# Mutating a nanobody against a Chitinophaga heavy-metal-associated domain-containing protein

Target sequence: MKNQIFNVPTMKSAHCQATVTKAIEAVEGAGIQHIGPGTVTVTLASDDLQETVFTAIEKAGYRVHLNEQ

Starting nanobody (VHH): QVQLVESGGRLVQTGGSLRLSCAASGDTSSLKRMGWFRQAPGKEREFVAAILLTSRMVYYADSVAGRFTISRDNAKNTVALQMNSLKPEDTAIYYCAASTTKKLRAPYDYWGQGTQVTVSS

A model of the two together, with the target as the first chain:
């Protein structure tokens, strides 16, 4: 189990955060540890879920990138 | 074997834009991730950006996020780095790298020769 930070620069308002939250919560094995303006920290059951969460955020209409870590 | 060839490095002024390209050739079907690193004079090589070749998931160093965009052109096995709002501290030799694994921190298996980017004030 691993925490992954996703950077979502255009996710600033509460509405944006709620939309991204719903997209992430639809991914089985993913949970939100923390969400705030521009970033969300997601708990992942496996590394493979990183790409699934990335795609879910993009499909919700938000550009997203990760840090090197 | 995979060979990587960078292009597009040149002299530009502060605030300018530049697009680097990296073409991969050879046995490219095993590649999972491509990225860019840079090395300024007297400094260690540092990570700039990476892209997973299947999902297009992207990673950026904090120092370039919002200014640089990595993208992939499927038709030519090429990866590009669009560099906007360039600063003198972006001056470096930029290297393309490729890996057969998706793990960002795993070593890159193949490296290009580098292309010089110089940002003048």
């Amino acid at each position: 189990m691993k925490n992954q930070i996703f950077n979502v620069p255009t996710m600033k308002s509460a509405h944006c955060q709620a939309t991204v939250t719903k997209a992430i919560e639809a991914v089985e094995g993913a949970g939100i540890q923390h969400i705030g303006p521009g970033t969300v920290t997601v708990t992942l059951a496996s590394d493979d879920l990183q790409e699934t969460v990335f795609t879910a955020i993009e499909k919700a209409g938000y550009r997203v990138h990760l840090n090197e870590q | 074997q995979v060979q990587l060839v960078e292009s597009g490095g040149r002299l530009v002024q502060t605030g300018g834009s530049l697009r680097l390209s990296c073409a991969a050739s050879g046995d490219t079907s095993s590649l999972k991730r491509m990225g860019w690193f840079r090395q300024a004079p007297g400094k260690e090589r540092e990570f700039v950006a990476a892209i997973l070749l299947t999902s297009r998931m992207v990673y950026y160093a904090d120092s370039v996020a919002g200014r640089f965009t990595i993208s992939r052109d499927n038709a030519k096995n090429t990866v590009a780095l669009q560099m906007n709002s360039l600063k003198p501290e972006d001056t470096a030799i930029y290297y393309c790298a490729a890996s057969t694994t998706k793990k960002l921190r795993a070593p890159y298996d193949y490296w290009g020769q580098g292309t010089q980017v110089t940002v003048s004030s």

The target site combines helix residues Gln50, Glu51 and Phe54 with a loop running from Val64 to Gln69. The nanobody meets it with two variable loops, CDR2 and CDR3, and nearby framework residues. Numbering is sequential along each chain and follows no antibody scheme.

Every structure and binding outcome here is a computed prediction, not a measurement. Each mutant is made from, and compared with, the best nanobody so far, called the reference.

## 1. Positions 52, 58 and 59

Problem: In CDR2, Leu52 rests against target Glu51, Val58 against target Phe54 and His65, and Tyr59 against target Leu66. True or false: changing leucine 52 to aspartate, valine 58 to arginine and tyrosine 59 to leucine strengthens predicted binding.

Solution: False; predicted binding gets much weaker, and the starting design remains the reference. No reliable bound structure emerges, but Asp52 may repel the similarly charged target Glu51.

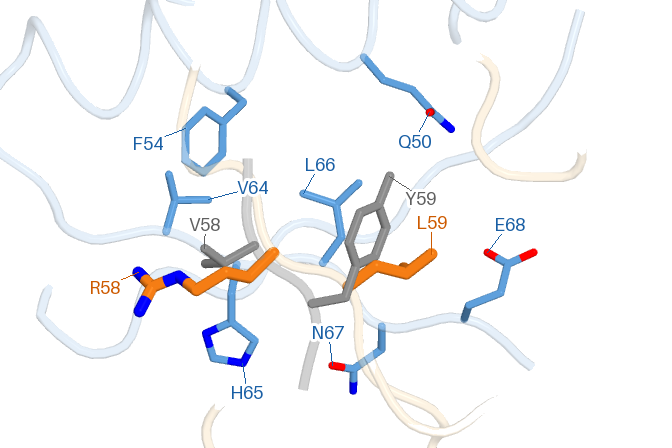
Valine 58 to arginine and tyrosine 59 to leucine, with old side chains gray, new ones orange, and target residues including Phe54, His65 and Leu66 blue. The close-ups each come from a single predicted structure, whose polar contacts are dashed; the text follows the consensus of the predictions, so the two can differ.

## 2. Positions 56 and 59

Problem: Binder Arg56 grazes target Phe54, while Tyr59 leans on target Leu66. Is arginine 56 to histidine with tyrosine 59 to aspartate an upgrade?

Solution: No, a large predicted downgrade. The new contacts are uncertain, though a small, charged aspartate is probably a poor partner for the target's hydrophobic leucine.

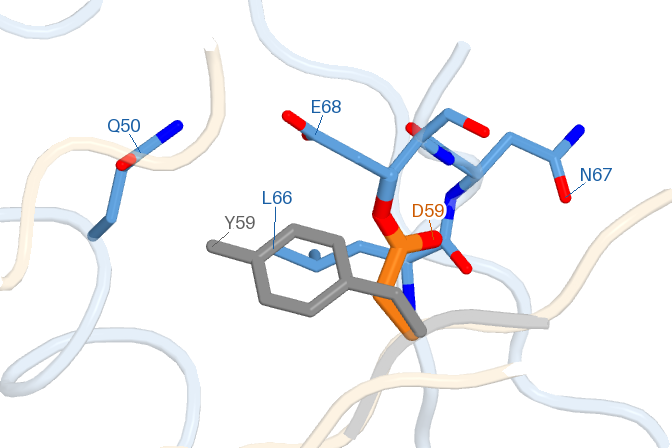
Tyrosine 59 to aspartate, with target Leu66, Asn67 and Glu68.

## 3. Positions 52, 56 and 102

Problem: Binder Leu52 and Lys102, in CDR3, both touch target Glu51, the lysine forming a salt bridge; Arg56 skims target Phe54. Does changing leucine 52 to isoleucine, arginine 56 to leucine and lysine 102 to threonine reduce affinity?

Solution: Yes, modelled affinity decreases. The mutant cannot be placed reliably, but neutral threonine cannot form a salt bridge, which may contribute.

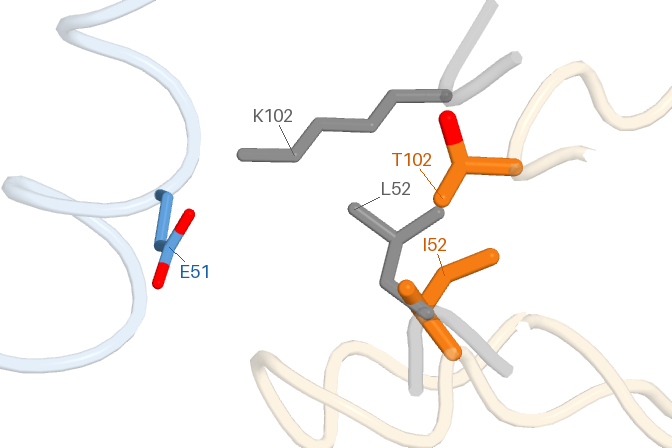
Leucine 52 to isoleucine and lysine 102 to threonine, with target Glu51.

## 4. Positions 57 and 105

Problem: Binder Met57 nestles among target Gln50, Glu51, Phe54 and Leu66, while Arg105 brushes target Glu68 and Gln69. What is the predicted binding consequence of methionine 57 to tyrosine with arginine 105 to asparagine?

Solution: Decline. It is a steep one, and the bound arrangement is unresolved. A rigid ring may not fit where flexible methionine bends between the target's helix and loop.

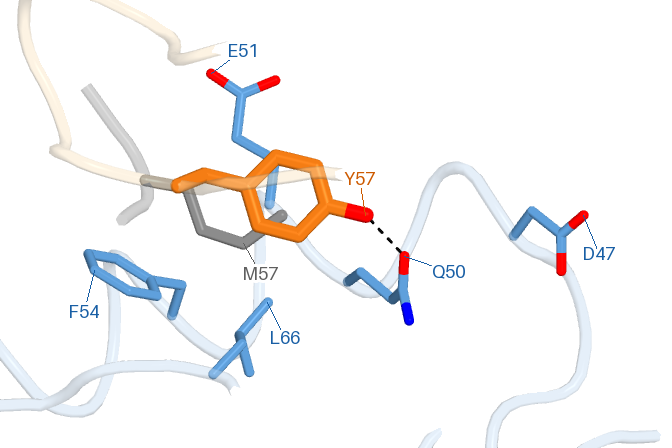
Methionine 57 to tyrosine, with target Gln50, Glu51, Phe54 and Leu66.

## 5. Positions 55, 57 and 59

Problem: Binder Ser55 hydrogen-bonds to target Glu51, and Met57 and Tyr59 share target Leu66. Does changing serine 55 to lysine, methionine 57 to histidine and tyrosine 59 to isoleucine improve binding?

Solution: No, it makes predicted binding far worse, with no dependable structure. Lysine could attract the target glutamate, but that may not repay losing serine's short hydrogen-bonding group and methionine's hydrophobic packing.

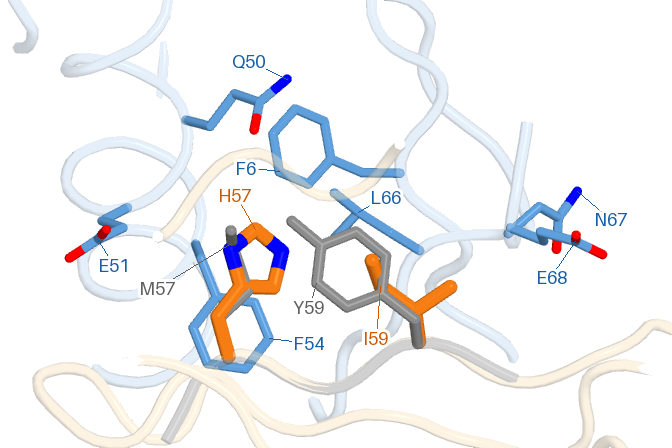
Methionine 57 to histidine and tyrosine 59 to isoleucine, overlaid on the reference pose, with target Phe54 and Leu66.

## 6. Positions 54, 57 and 105

Problem: Binder Met57 spans the target's helix and loop, whereas Thr54 only grazes target Glu51, and Arg105 target Glu68 and Gln69. True or false: changing threonine 54 to glycine, methionine 57 to tryptophan and arginine 105 to lysine strengthens binding.

Solution: False; computed binding gets much weaker. The contacts cannot be assigned, but tryptophan, although hydrophobic, may be too bulky for methionine's place.

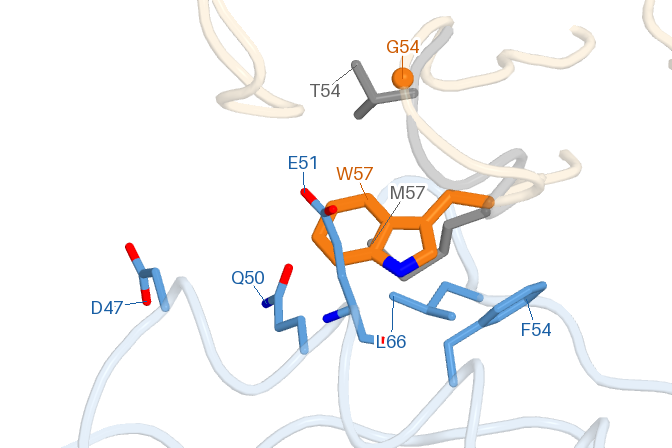
Methionine 57 to tryptophan and threonine 54 to glycine, overlaid on the reference pose, with target Glu51, Phe54 and Leu66.

## 7. Positions 55 and 102

Problem: Binder Ser55 and Lys102 hold target Glu51 through a hydrogen bond and a salt bridge, respectively. Is serine 55 to lysine with lysine 102 to tyrosine an upgrade?

Solution: No, a severe predicted downgrade, with no trustworthy pose. Both polar partners of the target glutamate are replaced, and a positive charge moved to CDR2 probably cannot reproduce their geometry.

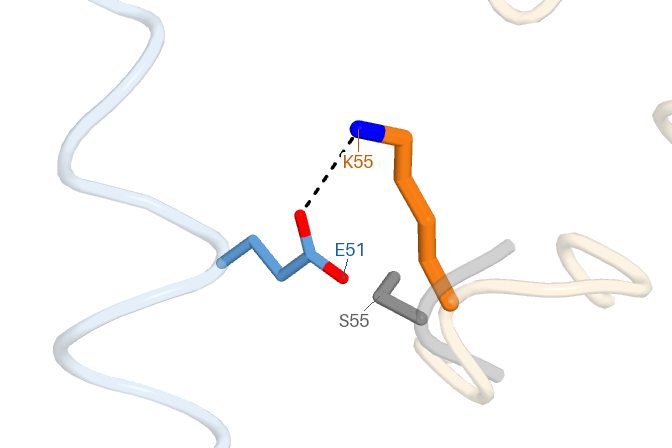
Serine 55 to lysine, with target Glu51.

## 8. Positions 55, 58 and 59

Problem: Binder Ser55 bonds to target Glu51, Val58 lies against target Phe54 and His65, and Tyr59 meets target Leu66. Does changing serine 55 to aspartate, valine 58 to asparagine and tyrosine 59 to phenylalanine reduce affinity?

Solution: Yes, expected affinity falls sharply, and the binder's placement is unclear. Asp55 may repel target Glu51, and polar Asn58 may suit target Phe54 poorly. Phenylalanine's own effect cannot be separated out.

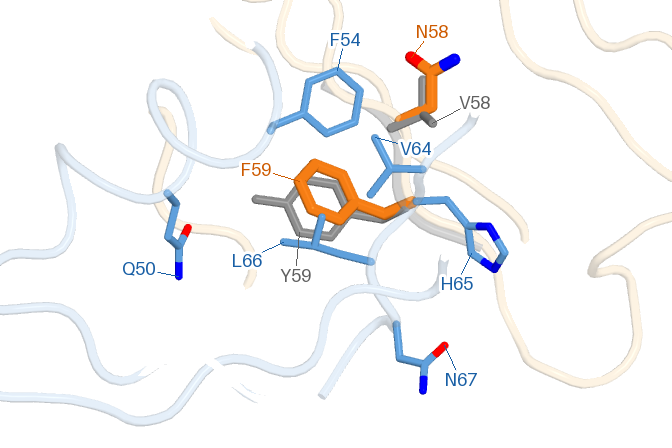
Tyrosine 59 to phenylalanine and valine 58 to asparagine, overlaid on the reference pose, with target Phe54, His65 and Leu66.

## 9. Positions 57 and 103

Problem: Binder Met57 has target Phe54 and Leu66 among its partners; Lys103, in CDR3, makes no lasting target contact. Describe the predicted binding consequence of methionine 57 to asparagine with lysine 103 to arginine.

Solution: Decline. The loss is large and the new contacts are unknown. Asparagine is plausibly too short and polar to cover those hydrophobic target residues.

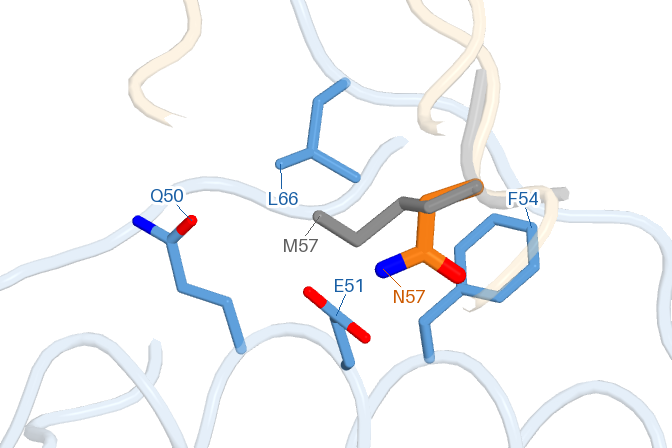
Methionine 57 to asparagine, overlaid on the reference pose, with target Gln50, Glu51, Phe54 and Leu66.

## 10. Positions 55 and 59

Problem: Binder Ser55 hydrogen-bonds to target Glu51, and Tyr59 covers target Leu66. Does serine 55 to threonine with tyrosine 59 to histidine improve binding?

Solution: No, modelled binding becomes much worse, without a settled pose. Threonine keeps a hydroxyl, but its extra methyl may crowd the contact; alternatively, histidine may be too polar for the target leucine.

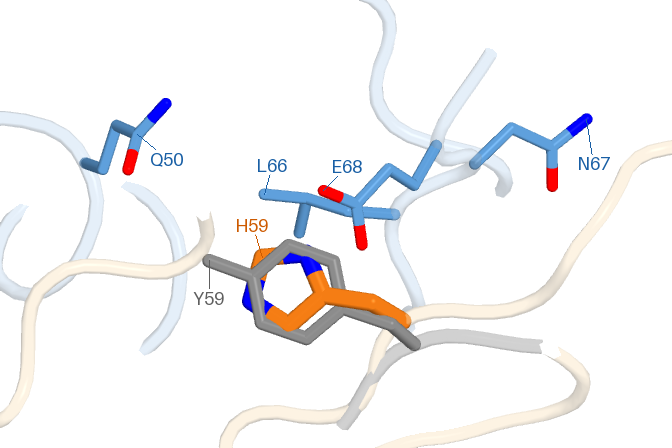
Tyrosine 59 to histidine, with target Leu66, Asn67 and Glu68.

## 11. Positions 58, 59 and 109

Problem: Binder Val58 touches target Phe54 and His65 and shares a backbone hydrogen bond with target Leu66, which Tyr59 also contacts. Asp109, in CDR3, has no steady target partner. True or false: changing valine 58 to leucine, tyrosine 59 to phenylalanine and aspartate 109 to asparagine strengthens binding.

Solution: True, predicted binding improves greatly, and all three mutations enter the reference. Leu58 keeps the backbone bond, though without valine's packing in this model, and Phe59 stays against target Leu66.

These contacts do not explain the gain. A more hydrophobic ring may suit the target leucine, and removing a negative charge may help against an acidic site, but no mutation can be credited alone. Since mutant 8 also carries Phe59, its loss probably involves its other mutations.

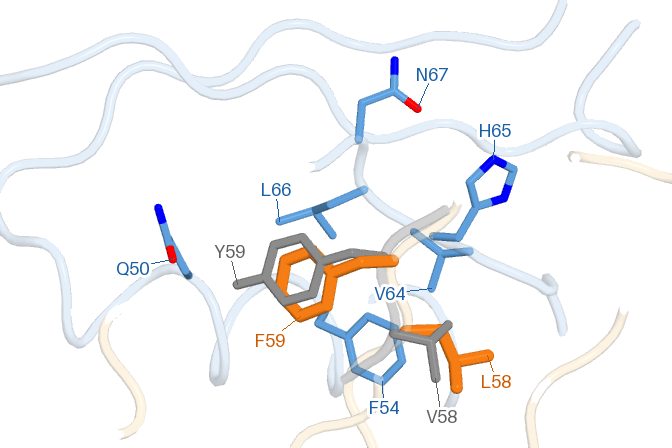
Valine 58 to leucine and tyrosine 59 to phenylalanine, with target Phe54, His65 and Leu66.

## 12. Positions 55 and 108

Problem: Binder Ser55 still bonds to target Glu51, while Tyr108, in CDR3, skims target Glu68. Is serine 55 to leucine with tyrosine 108 to phenylalanine an upgrade?

Solution: No, a major computed downgrade. The structure is uncertain, but leucine's side chain cannot hydrogen-bond and may shield the target's charged Glu51 from water.

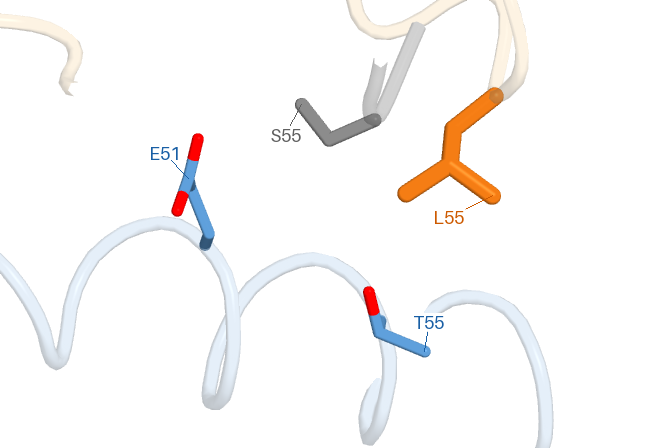
Serine 55 to leucine, with target Glu51 and Thr55.

## 13. Positions 55, 58 and 104

Problem: Binder Ser55 bonds to target Glu51, Leu58 pairs backbones with target Leu66, and Leu104 now only brushes target Glu68. Does changing serine 55 to leucine, leucine 58 to tyrosine and leucine 104 to phenylalanine reduce affinity?

Solution: Yes, predicted affinity drops steeply, leaving no reliable complex. Losing the serine hydroxyl is again a possible cause, though the added rings could also crowd the interface.

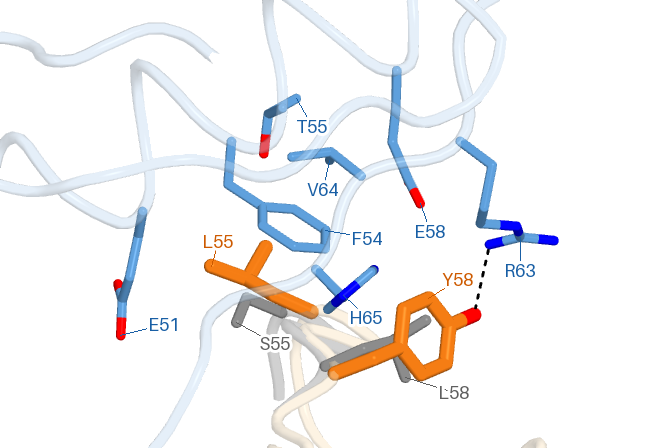
Leucine 58 to tyrosine and serine 55 to leucine, with target Glu51, Phe54 and His65.

## 14. Positions 54 and 104

Problem: Binder Thr54, in CDR2, lightly touches target Glu51, and Leu104, in CDR3, grazes target Glu68. What is the predicted binding consequence of threonine 54 to arginine with leucine 104 to threonine?

Solution: Improvement. Both mutations join the reference. Thr104 settles against target Gln69, while Arg54 makes no persistent target contact. Small, polar threonine may suit this polar end of the target, and arginine may add longer-range attraction to its glutamates. Either or both could be responsible.

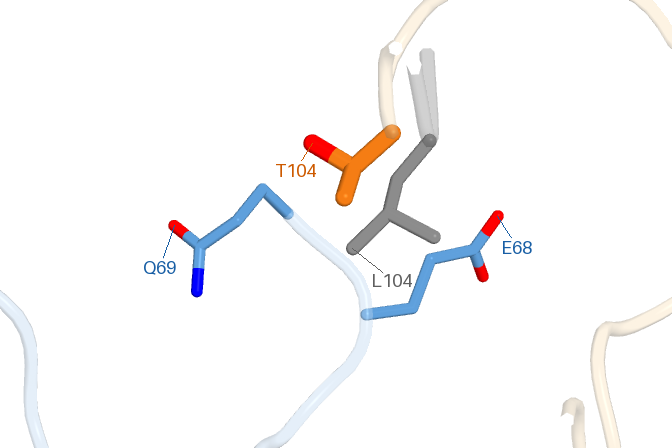
Leucine 104 to threonine, with target Glu68 and Gln69.

## 15. Positions 56 and 58

Problem: In this reference, binder Leu58 lies against target Phe54 and His65 and keeps its backbone bond to target Leu66; Arg56 grazes target Phe54. Does arginine 56 to valine with leucine 58 to isoleucine improve binding?

Solution: No, it makes predicted binding worse. Val56 brushes target Phe54 and Glu58. Ile58 retains the backbone bond and contact with target His65 but loses its packing against target Phe54. Branching nearer the backbone may fit less well, and losing arginine's charge may also matter.

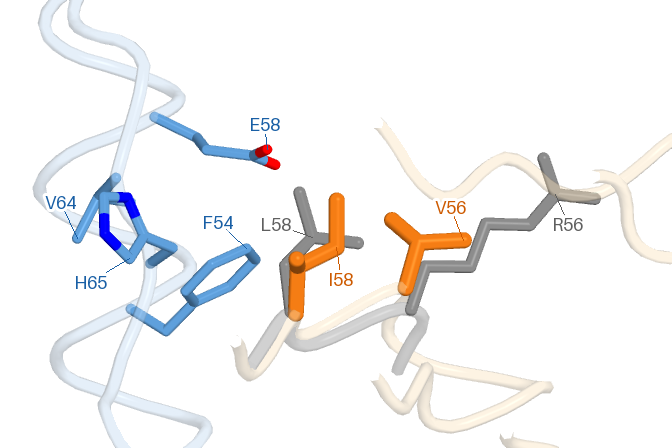
Leucine 58 to isoleucine and arginine 56 to valine, with target Phe54, Glu58 and His65.

## 16. Positions 55 and 57

Problem: Binder Ser55 hydrogen-bonds to target Glu51, and Met57 sits between the target's helix and Leu66. True or false: serine 55 to alanine with methionine 57 to phenylalanine strengthens binding.

Solution: False; modelled binding gets far weaker, and no convincing pose appears. Alanine's missing hydroxyl, phenylalanine's rigid ring, or both could account for this.

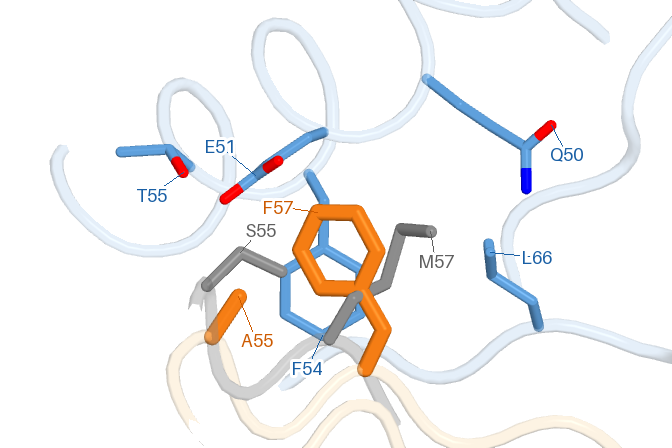
Methionine 57 to phenylalanine and serine 55 to alanine, with target Glu51, Phe54 and Leu66.

## 17. Positions 55 and 59

Problem: Binder Ser55 bonds to target Glu51, and Phe59 rests on target Leu66. Is serine 55 to lysine with phenylalanine 59 to lysine an upgrade?

Solution: No, a large predicted downgrade, with uncertain contacts. Extra positive charge apparently cannot substitute for a well-placed hydroxyl and a hydrophobic ring.

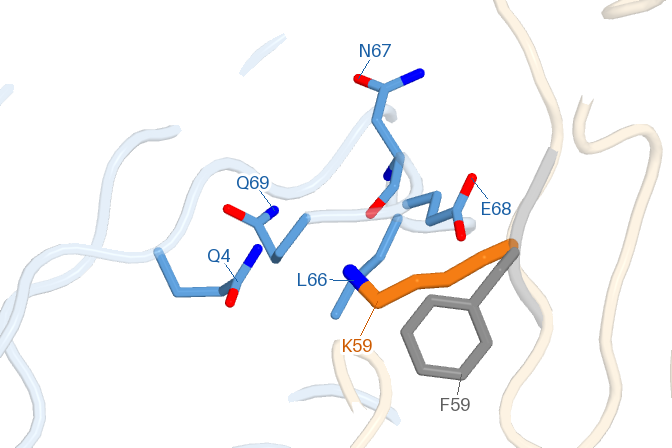
Phenylalanine 59 to lysine, overlaid on the reference pose, with target Leu66, Asn67 and Glu68.

## What this target wants

The best design is mutant 14, which carries Arg54, Leu58, Phe59, Thr104 and Asn109. It is predicted to bind far better than the start, with moderate confidence in its modelled interface.

Final sequence: QVQLVESGGRLVQTGGSLRLSCAASGDTSSLKRMGWFRQAPGKEREFVAAILLRSRMLFYADSVAGRFTISRDNAKNTVALQMNSLKPEDTAIYYCAASTTKKTRAPYNYWGQGTQVTVSS

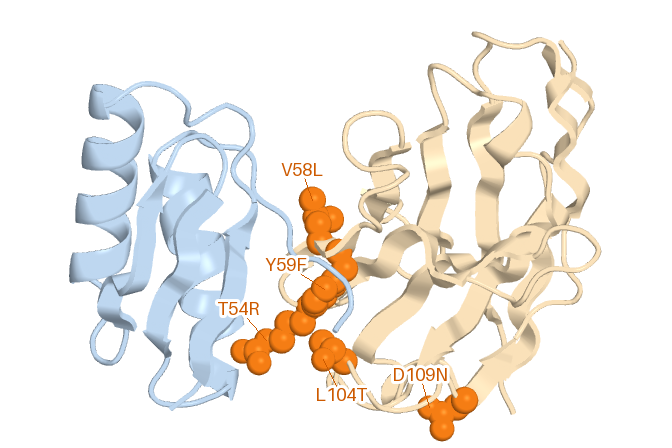
The final complex, with the target pale blue, the binder pale orange and side chains that differ from the start as orange spheres.

Because every mutant combines mutations, preferences at single positions are inferences. Around target Glu51, the predictions favor binder Leu52 for packing, Ser55 for a small hydrogen-bond donor and Lys102 for a salt bridge. Between the target's helix and loop, they favor flexible, hydrophobic Met57.

Along the target loop, the favored design pairs the backbones of binder Leu58 and Tyr60 with target Leu66. It sets the aliphatic Leu58 against target Phe54 and His65, aromatic Phe59 against target Leu66, and small, polar Thr104 against target Gln69. The framework contributes too: Phe47 meets target Glu68, while Tyr60 and Asp62 hydrogen-bond to target Asn67.

The predictions favor keeping this core, perhaps with a more positive charge around it. They argue against replacing binder Ser55 or Lys102, putting rings or short polar groups at position 57, or trading the hydrophobic ring at 59 for an aliphatic, polar or charged side chain.